# Substitutions in a minibinder against a DUF4982 domain-containing protein

The binder covered a surface of strands and adjoining loops, rich in aromatic and basic side chains, on a DUF4982 domain-containing protein from *Xylanibacter muris*. The starting design, a 73-residue minibinder, met this surface mainly with its first and third helices.

Target sequence: MPEAGKGKKTPMLHLCSKRFKERIHPETEVKAYTTCKEATLFVNGKKISTQKADSMHRVTWNITLRKGSNSIRVTANGGLQEETLWVLK

Starting binder sequence: SKKEKKELAKQLKIQIKILNDLYKKIEKIKNKKIKKKLYSIANKVSKGDFKSLVLLIDKVEEEMEKEKEKELQ

Backbone model:
């Protein structure tokens, strides 16, 4: 995980709630923080959209999880990537 | 250099913006024990321990999501 403030110019992409893997509601929010201008979300291998970071350096997507395993992957410029697996019961 | 100083100031402003928003989110957390611990981490970040900012983001957002999911049950 990139550390904020490390070095003079360290790009950051942080996918929130990576460890909150067990989900019970299919309608969910994917949120990431980034120093990049935008980030792209992939769910189960499919590109959902590219969103620009807001004034708080956040990117937010609203998605619907399928029952069972959902692969969540967020990418940003410069090869930055974060991923997790969320399981809808 | 002037360019380096400008970039560092830009990065610091970003971190302070995020930190201020996190303080607002911590205030909304209902679990008082966790809220107290999150404020403690936030105060360390505000005093210059910016290495802890990503940790704070992760813990605040996770706790808010947990509390939201409980309310939707």
């Amino acid at each position: 995980m990139p550390e904020a403030g490390k070095g003079k110019k360290t790009p950051m992409l942080h996918l929130c709630s990576k460890r909150f893997k067990e989900r019970i509601h299919p309608e969910t929010e994917v949120k990431a923080y980034t120093t990049c201008k935008e980030a792209t979300l992939f769910v189960n291998g499919k590109k959902i959209s590219t969103q620009k970071a807001d004034s708080m350096h956040r990117v937010t997507w609203n998605i619907t999880l399928r029952k069972g395993s959902n692969s969540i992957r967020v990418t940003a410029n410069g090869g930055l990537q974060e991923e997790t697996l969320w399981v809808l019961k | 250099s002037k360019k380096e100083k400008k970039e560092l100031a830009k990065q610091l402003k970003i971190q302070i913006k995020i930190l201020n928003d996190l303080y607002k989110k911590i205030e909304k957390i209902k679990n008082k024990k966790i809220k107290k611990k999150l404020y403690s981490i936030a105060n360390k970040v505000s005093k210059g321990d910016f290495k802890s900012l990503v940790l704070l983001i992760d813990k605040v957002e996770e706790e808010m999501e947990k509390e939201k999911e409980k309310e939707l049950q």

All structures and effects on binding were computed, not measured. Each trial made substitutions in the binder and was compared with the current lead, the best design up to that point.

## Trial 1: K3Y/D49S/K66R

Binder Lys3 and Asp49 had no steady target contact, while Lys66 lay against target Phe20. Together, the substitutions improved predicted binding, and the variant became the current lead. Arg66 kept the Phe20 contact and hydrogen-bonded to the target's Arg19 backbone, Ser49 met target Glu3, and Tyr3 stayed free. The pose shifted, bringing binder Phe50 onto target Met12 and His57, so the gain could not be assigned to one substitution.

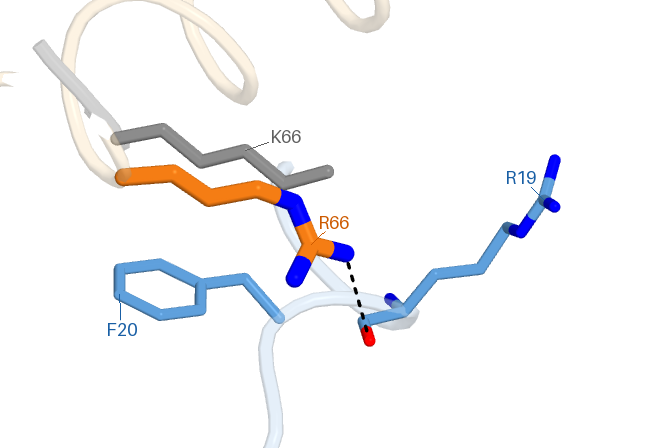
K66R near target Arg19 and Phe20, with the old side chain gray, the new one orange and target residues blue. Dashes in these pictures mark polar contacts in a single prediction; the discussion ignores those that don't recur across predictions.

## Trial 2: E65M

Binder Glu65 hydrogen-bonded to target Ser17, touched Phe20 and formed a salt bridge with Arg23. With methionine there, predicted binding was essentially unchanged, and the lead was retained. Met65 kept only the Phe20 contact. Its nonpolar packing, or new first-helix contacts in a shifted pose, may have offset the lost polar bonds.

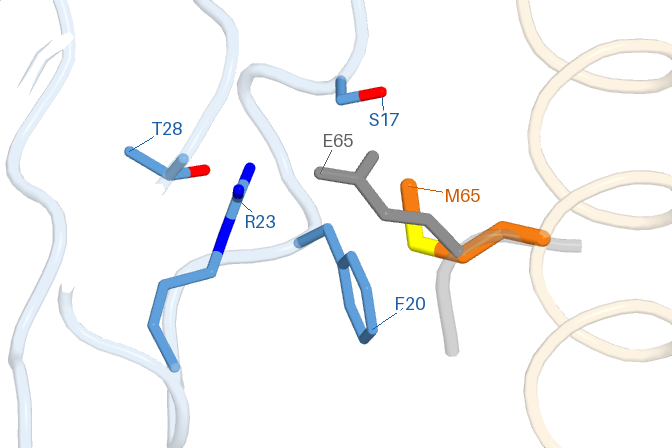
E65M with target Ser17, Phe20, Arg23 and Thr28.

## Trial 3: E4K

Binder Glu4 made no lasting contact with the target. Reversing its charge left predicted binding about the same, and E4K was not kept. Lys4 also stayed clear of the target, which probably explained the indifference.

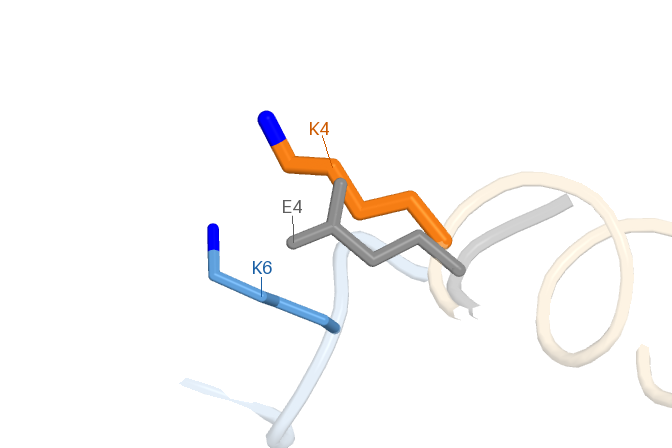
E4K near target Lys6, with the old binder laid onto the new pose.

## Trial 4: Q11D/Q15R

Binder Gln11 grazed target His57, and Gln15 had no steady partner. The pair was expected to help and was carried forward. Asp11 formed a salt bridge with target Lys8, while Arg15 made no stable contact. An acid beside this lysine-rich loop was the likelier source of the gain, although it was not tested alone.

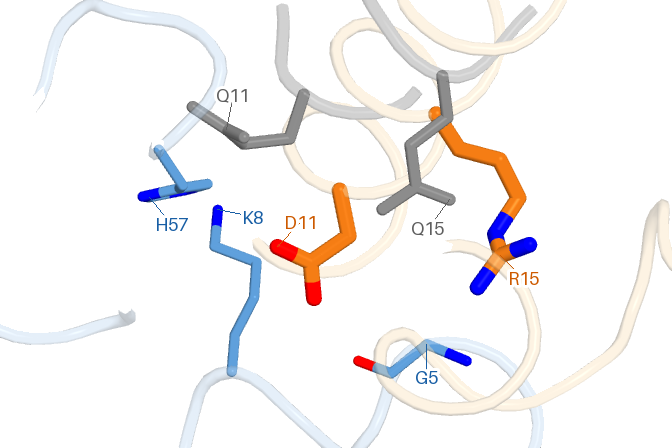
Q11D/Q15R with target Gly5, Lys8 and His57.

## Trial 5: K51Y/I57L

Binder Lys51 only brushed target Met12, and Ile57 rested on target Tyr33. Predicted binding improved, and both substitutions entered the lead. Tyr51 packed against target Met12 and His14, and Leu57 stayed on Tyr33. Binder Asp21 also gained a salt bridge to target Arg58, and binder Glu61 a hydrogen bond to Tyr33. The aromatic ring plausibly covered more surface than lysine had, though leucine may have contributed too.

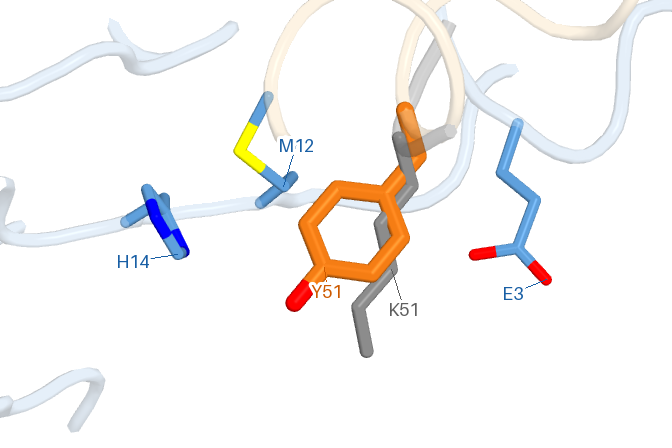
K51Y with target Glu3, Met12 and His14.

## Trial 6: I14Q/R66N

Binder Ile14 leaned on target His57, while Arg66 engaged target Phe20 and the Arg19 backbone. Predicted binding fell sharply, so the variant was dropped. Gln14 kept its partner and added a hydrogen bond to it, but Asn66 lost steady contact, and binder Glu62 and Glu65 lost contacts with the same target loop. Asparagine may have been too short, though a cost from Gln14 could not be excluded.

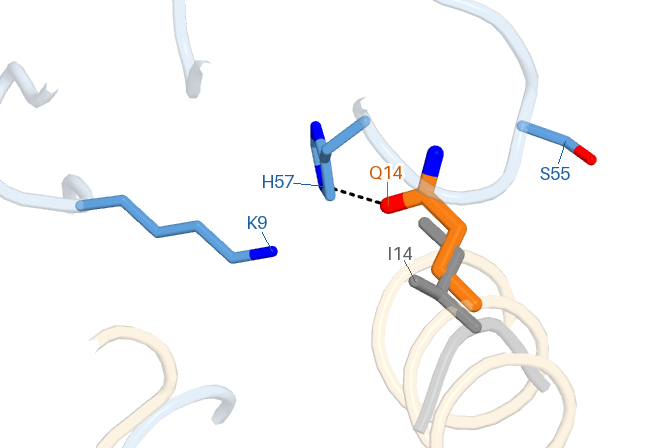
I14Q with target Lys9, Ser55 and His57.

## Trial 7: L57V/E62L/R66Y

Binder Leu57 touched target Tyr33. Binder Glu62 and Arg66 both contacted target Phe20 and hydrogen-bonded to the Arg19 backbone, and Glu62 also touched the Ser17 and Arg19 residues. The combination was expected to hurt badly and was discarded. Val57 remained on Tyr33 and Leu62 on Arg19 and Phe20, but Tyr66 found no steady partner. Losing the backbone hydrogen bonds probably contributed, as may the loss of binder Asp21's salt bridge.

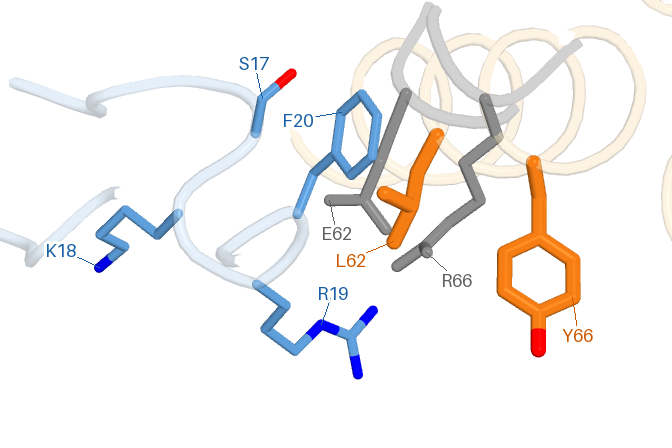
E62L/R66Y with target Ser17, Lys18, Arg19 and Phe20.

## Trial 8: L57V/R66L

Binder Leu57 sat on target Tyr33, and Arg66 on target Phe20 and the Arg19 backbone. This pair greatly reduced predicted binding and was not adopted. Val57 and Leu66 still packed against their aromatic partners, but the backbone hydrogen bond vanished, as did binder Asp21's contacts with target Met56 and Arg58. Leucine cannot donate a side-chain hydrogen bond, and the smaller valine may have altered how the helices sat.

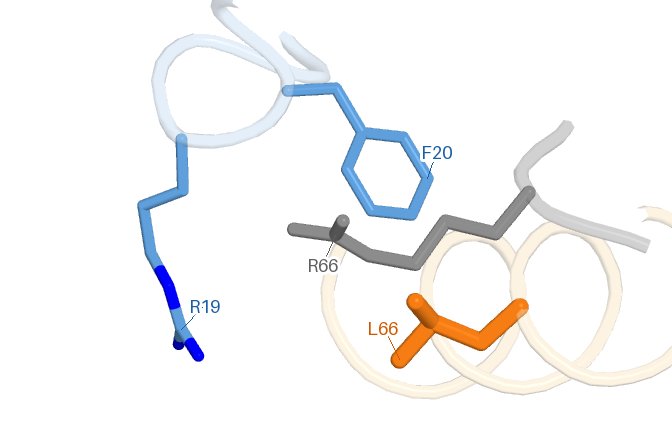
R66L with target Arg19 and Phe20.

## Trial 9: E65S

Binder Glu65 linked target Ser17, Phe20 and Arg23. Serine reduced predicted binding, and the lead stood. Like methionine, Ser65 retained only the Phe20 contact. Since methionine had been tolerated, the position seemed to need either polar bonds or enough side-chain length to compensate for their absence.

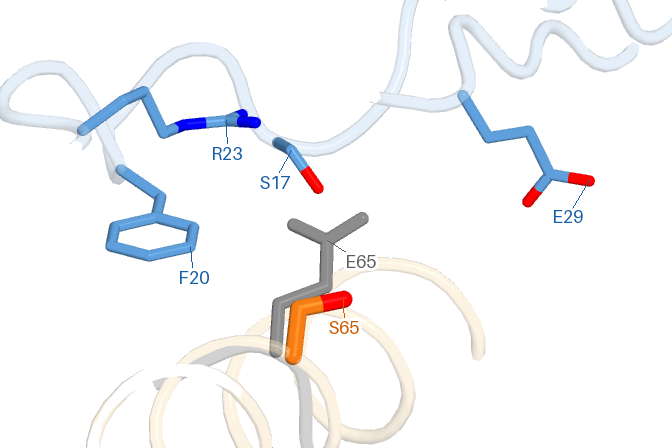
E65S with target Ser17, Phe20, Arg23 and Glu29.

## Trial 10: L57Y/E69H

Binder Leu57 contacted target Tyr33. Binder Glu69 lay along target Phe20, Arg23 and Ile24 and hydrogen-bonded to the backbone of Ile24 and His25. A large drop in predicted binding ruled the variant out. Tyr57 merely skimmed target Lys31, Tyr33 and Arg58, and His69 scarcely reached Ile24. Histidine probably could not replace a carboxylate accepting backbone hydrogen bonds, and tyrosine may have fitted poorly.

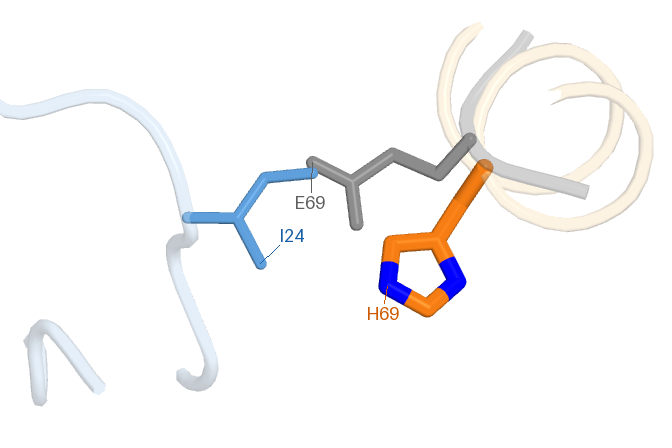
E69H near target Ile24, with the old binder laid onto the new pose.

## Trial 11: Y51H

Binder Tyr51 covered target Met12 and His14. This single substitution was expected to hurt substantially, so tyrosine stayed. His51 touched only Met12, and farther along the helix binder Arg66 and Glu69 lost hydrogen bonds to the target backbone. The larger ring apparently helped seat the whole helix, supporting a role for Tyr51 in the gain of trial 5.

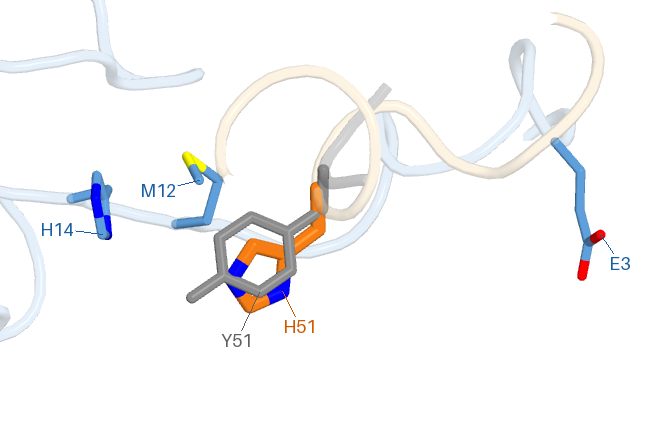
Y51H with target Glu3, Met12 and His14.

## Trial 12: D58V/Q73L

Binder Asp58 packed against target His14 and Cys16 and hydrogen-bonded to His14 and the Ser17 backbone, while Gln73 touched target Ile24. Predicted binding was much reduced, and neither substitution was kept. Val58 contacted target His14 and Tyr33 without hydrogen bonds, and Leu73 lost steady contact. The pose shifted and binder Phe50 left its partners, suggesting that the aspartate had helped fix the helix in place.

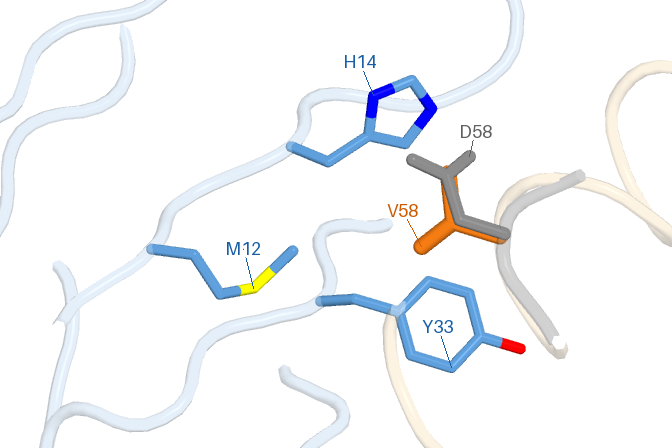
D58V with target Met12, His14 and Tyr33, the old binder laid onto the new pose.

## Trial 13: K17R/D21I/D58Y

Binder Lys17 and Asp21 both touched target Met56, with Lys17 hydrogen-bonded to target Ser55 and Asp21 paired with target Arg58. Binder Asp58 held target His14, Cys16 and Ser17. The variant was rejected after a severe fall in predicted binding. Its placement on the target was too uncertain for contacts to be assigned. Replacing both acids with bulkier, uncharged residues was a possible cause.

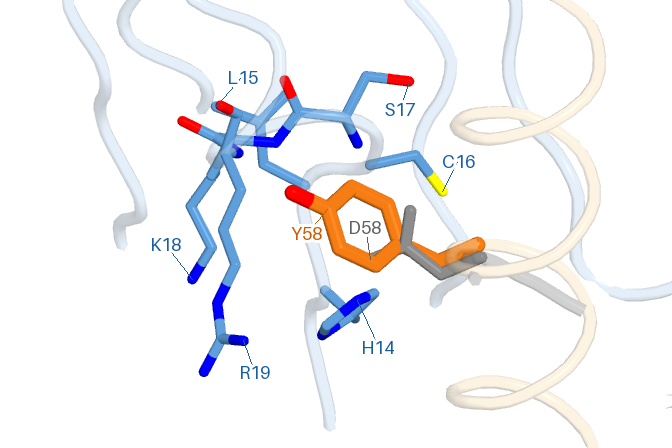
D58Y with target His14 through Arg19, the variant laid onto the earlier design's pose.

## Trial 14: D21E/V54S/E61L

Binder Asp21 contacted target Met56 and Arg58, and Val54 touched target His14 and Tyr33. Binder Glu61 formed a salt bridge with target Lys31 and a hydrogen bond with Tyr33. The set was expected to hurt considerably and was set aside. Glu21 kept only Met56, Ser54 only Tyr33, and Leu61 only packing against Lys31. Lost charge pairing over the strands and lost packing on His14 may both have mattered.

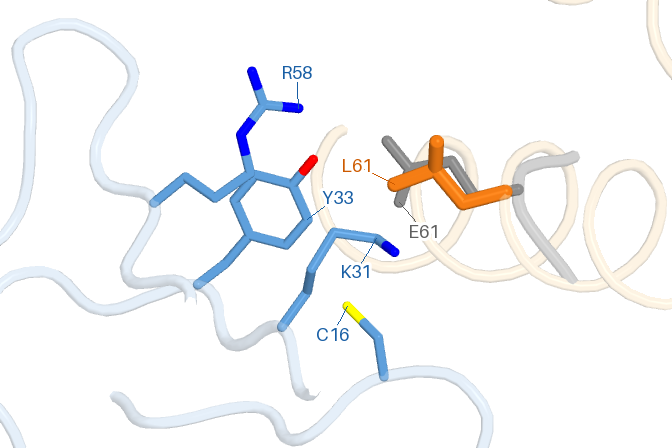
E61L with target Cys16, Lys31, Tyr33 and Arg58.

## Trial 15: E62D/E69D

Binder Glu62 reached the target's Arg19 backbone, and Glu69 the backbone of Ile24 and His25. Shortening both acids reduced predicted binding, and the glutamates were retained. Asp62 hydrogen-bonded to target Ser17 and touched Phe20, whereas Asp69 touched only Ile24. The backbone hydrogen bonds were gone, as was binder Glu65's salt bridge. With charge preserved, reach appeared to matter at one or both positions.

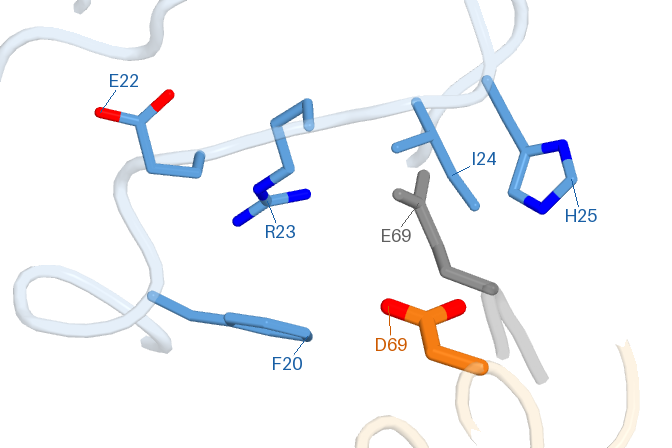
E69D with target Phe20, Glu22, Arg23, Ile24 and His25.

## Trial 16: I18M

Binder Ile18 rested against target Met56. Methionine improved predicted binding, and this variant became the current lead. Met18 spanned target Met56 and Tyr33, and binder Glu61 also gained packing against Tyr33. The longer, flexible side chain probably filled the space between these target residues better than branched isoleucine had.

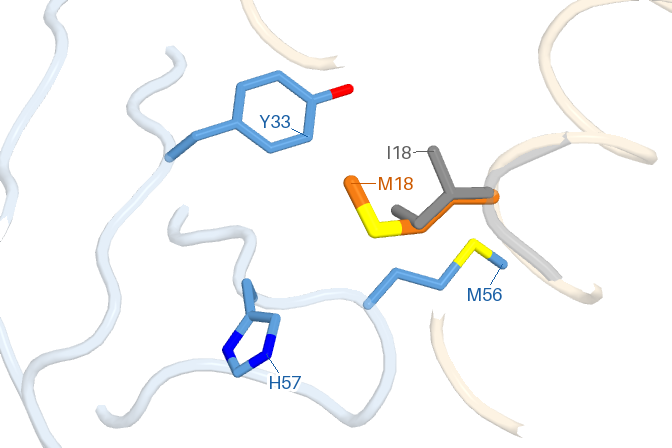
I18M with target Tyr33, Met56 and His57.

## Trial 17: L55D/E62L

Binder Leu55 made marginal contact with target His14. Binder Glu62 touched target Ser17, Arg19 and Phe20, holding Arg19 through both a salt bridge and a backbone hydrogen bond. The substitutions were expected to hurt and were not carried forward. Asp55 had no steady partner, and Leu62 kept only Phe20. Binder Arg66 and Glu69 also lost backbone hydrogen bonds, hinting that Glu62 supported its neighbors, although Asp55 may have shared the blame.

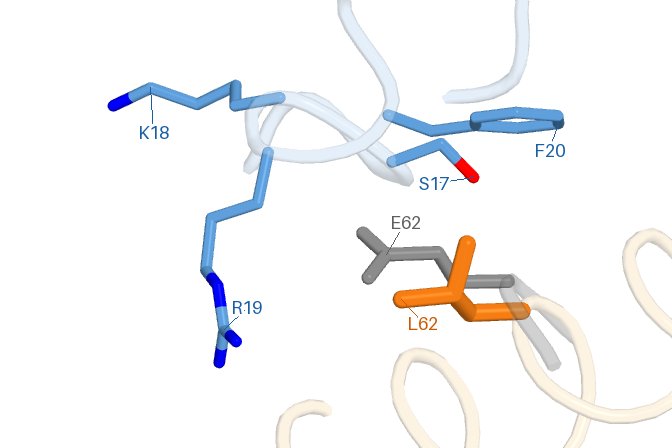
E62L with target Ser17, Lys18, Arg19 and Phe20.

## Trial 18: K17I/M18H/Y51H

Binder Lys17 touched target Met56, Met18 bridged target Tyr33 and Met56, and Tyr51 covered target Met12 and His14. Predicted binding dropped steeply, leaving the lead in place. Ile17 and His18 kept their partners, and His18 added a hydrogen bond to the Met56 backbone. However, His51 lost His14, the pose shifted and binder Asp21 lost its contacts. Y51H had been costly alone, so the other substitutions' effects remained unclear.

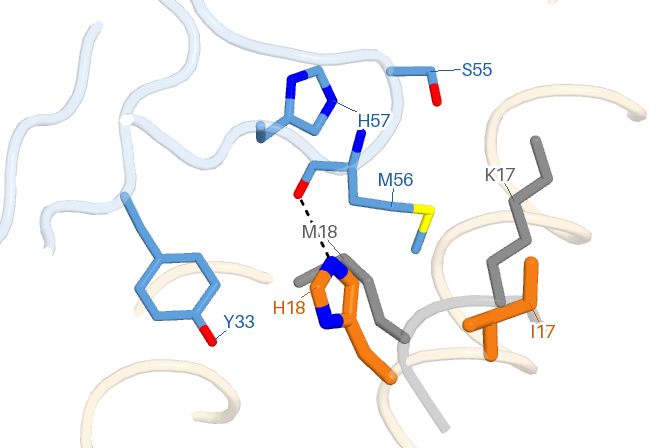
K17I/M18H with target Tyr33, Ser55, Met56 and His57.

## Trial 19: L57F/D58G/L72P

Binder Leu57 lay on target Tyr33, Asp58 engaged target His14, Cys16 and Ser17, and Leu72 touched target His25. The variant was not kept, as predicted binding was reduced. Phe57 stayed on Tyr33, but Gly58 hardly met His14 or Cys16, and Pro72 lost steady contact. The missing aspartate hydrogen bonds offered one explanation, and glycine and proline also tend to destabilize helices.

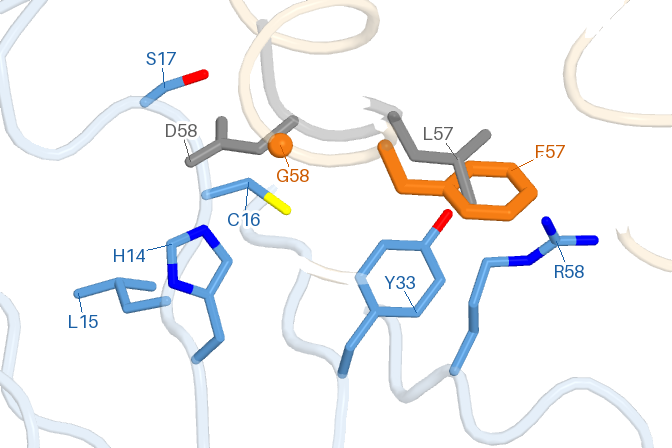
L57F/D58G with target His14, Leu15, Cys16, Ser17, Tyr33 and Arg58.

## Final design

The best design was the lead from trial 16, carrying K3Y/Q11D/Q15R/I18M/D49S/K51Y/I57L/K66R. Its predicted binding was greatly improved over the start, and its interface was modelled with confidence. In this model, binder Asp11 paired with target Lys9 rather than Lys8.

Final binder sequence: SKYEKKELAKDLKIRIKMLNDLYKKIEKIKNKKIKKKLYSIANKVSKGSFYSLVLLLDKVEEEMEREKEKELQ

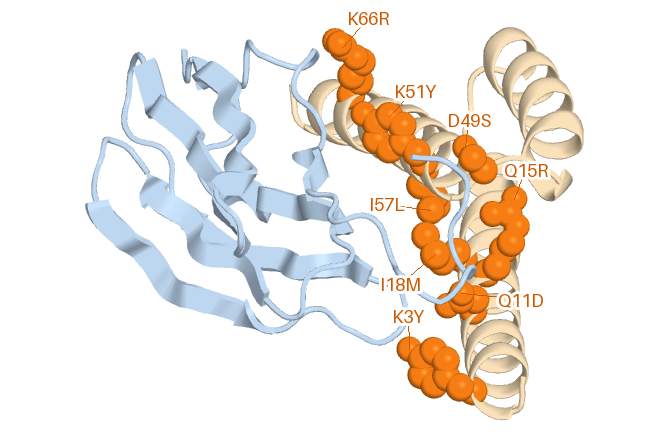
The final complex, with the target pale blue, the binder pale orange and side chains that differ from the start as orange spheres.

## What the predictions favored against this target

The predictions favored nonpolar and aromatic packing over the target patch formed by Met12, His14, Tyr33, Met56 and His57. Single substitutions gave the clearest support to tyrosine at binder position 51 and methionine at 18. Binder Ile14, Phe50, Val54 and Leu57 completed this layer.

Around it, the models favored acids facing basic residues and backbone groups. Binder Asp11, Asp21 and Glu61 paired with target Lys9, Arg58 and Lys31, respectively, and binder Asp58 bonded to target His14 and Ser17. The target loop from Ser17 to His25 was best served by long polar side chains: binder Glu62, Glu65, Arg66 and Glu69, with methionine tolerated at 65.

The predictions argued against histidine at binder position 51 and serine at 65. They also disfavored variants that removed Asp58, shortened the glutamates at 62 and 69, or traded backbone hydrogen bonds for nonpolar contact, although that evidence came from combined substitutions.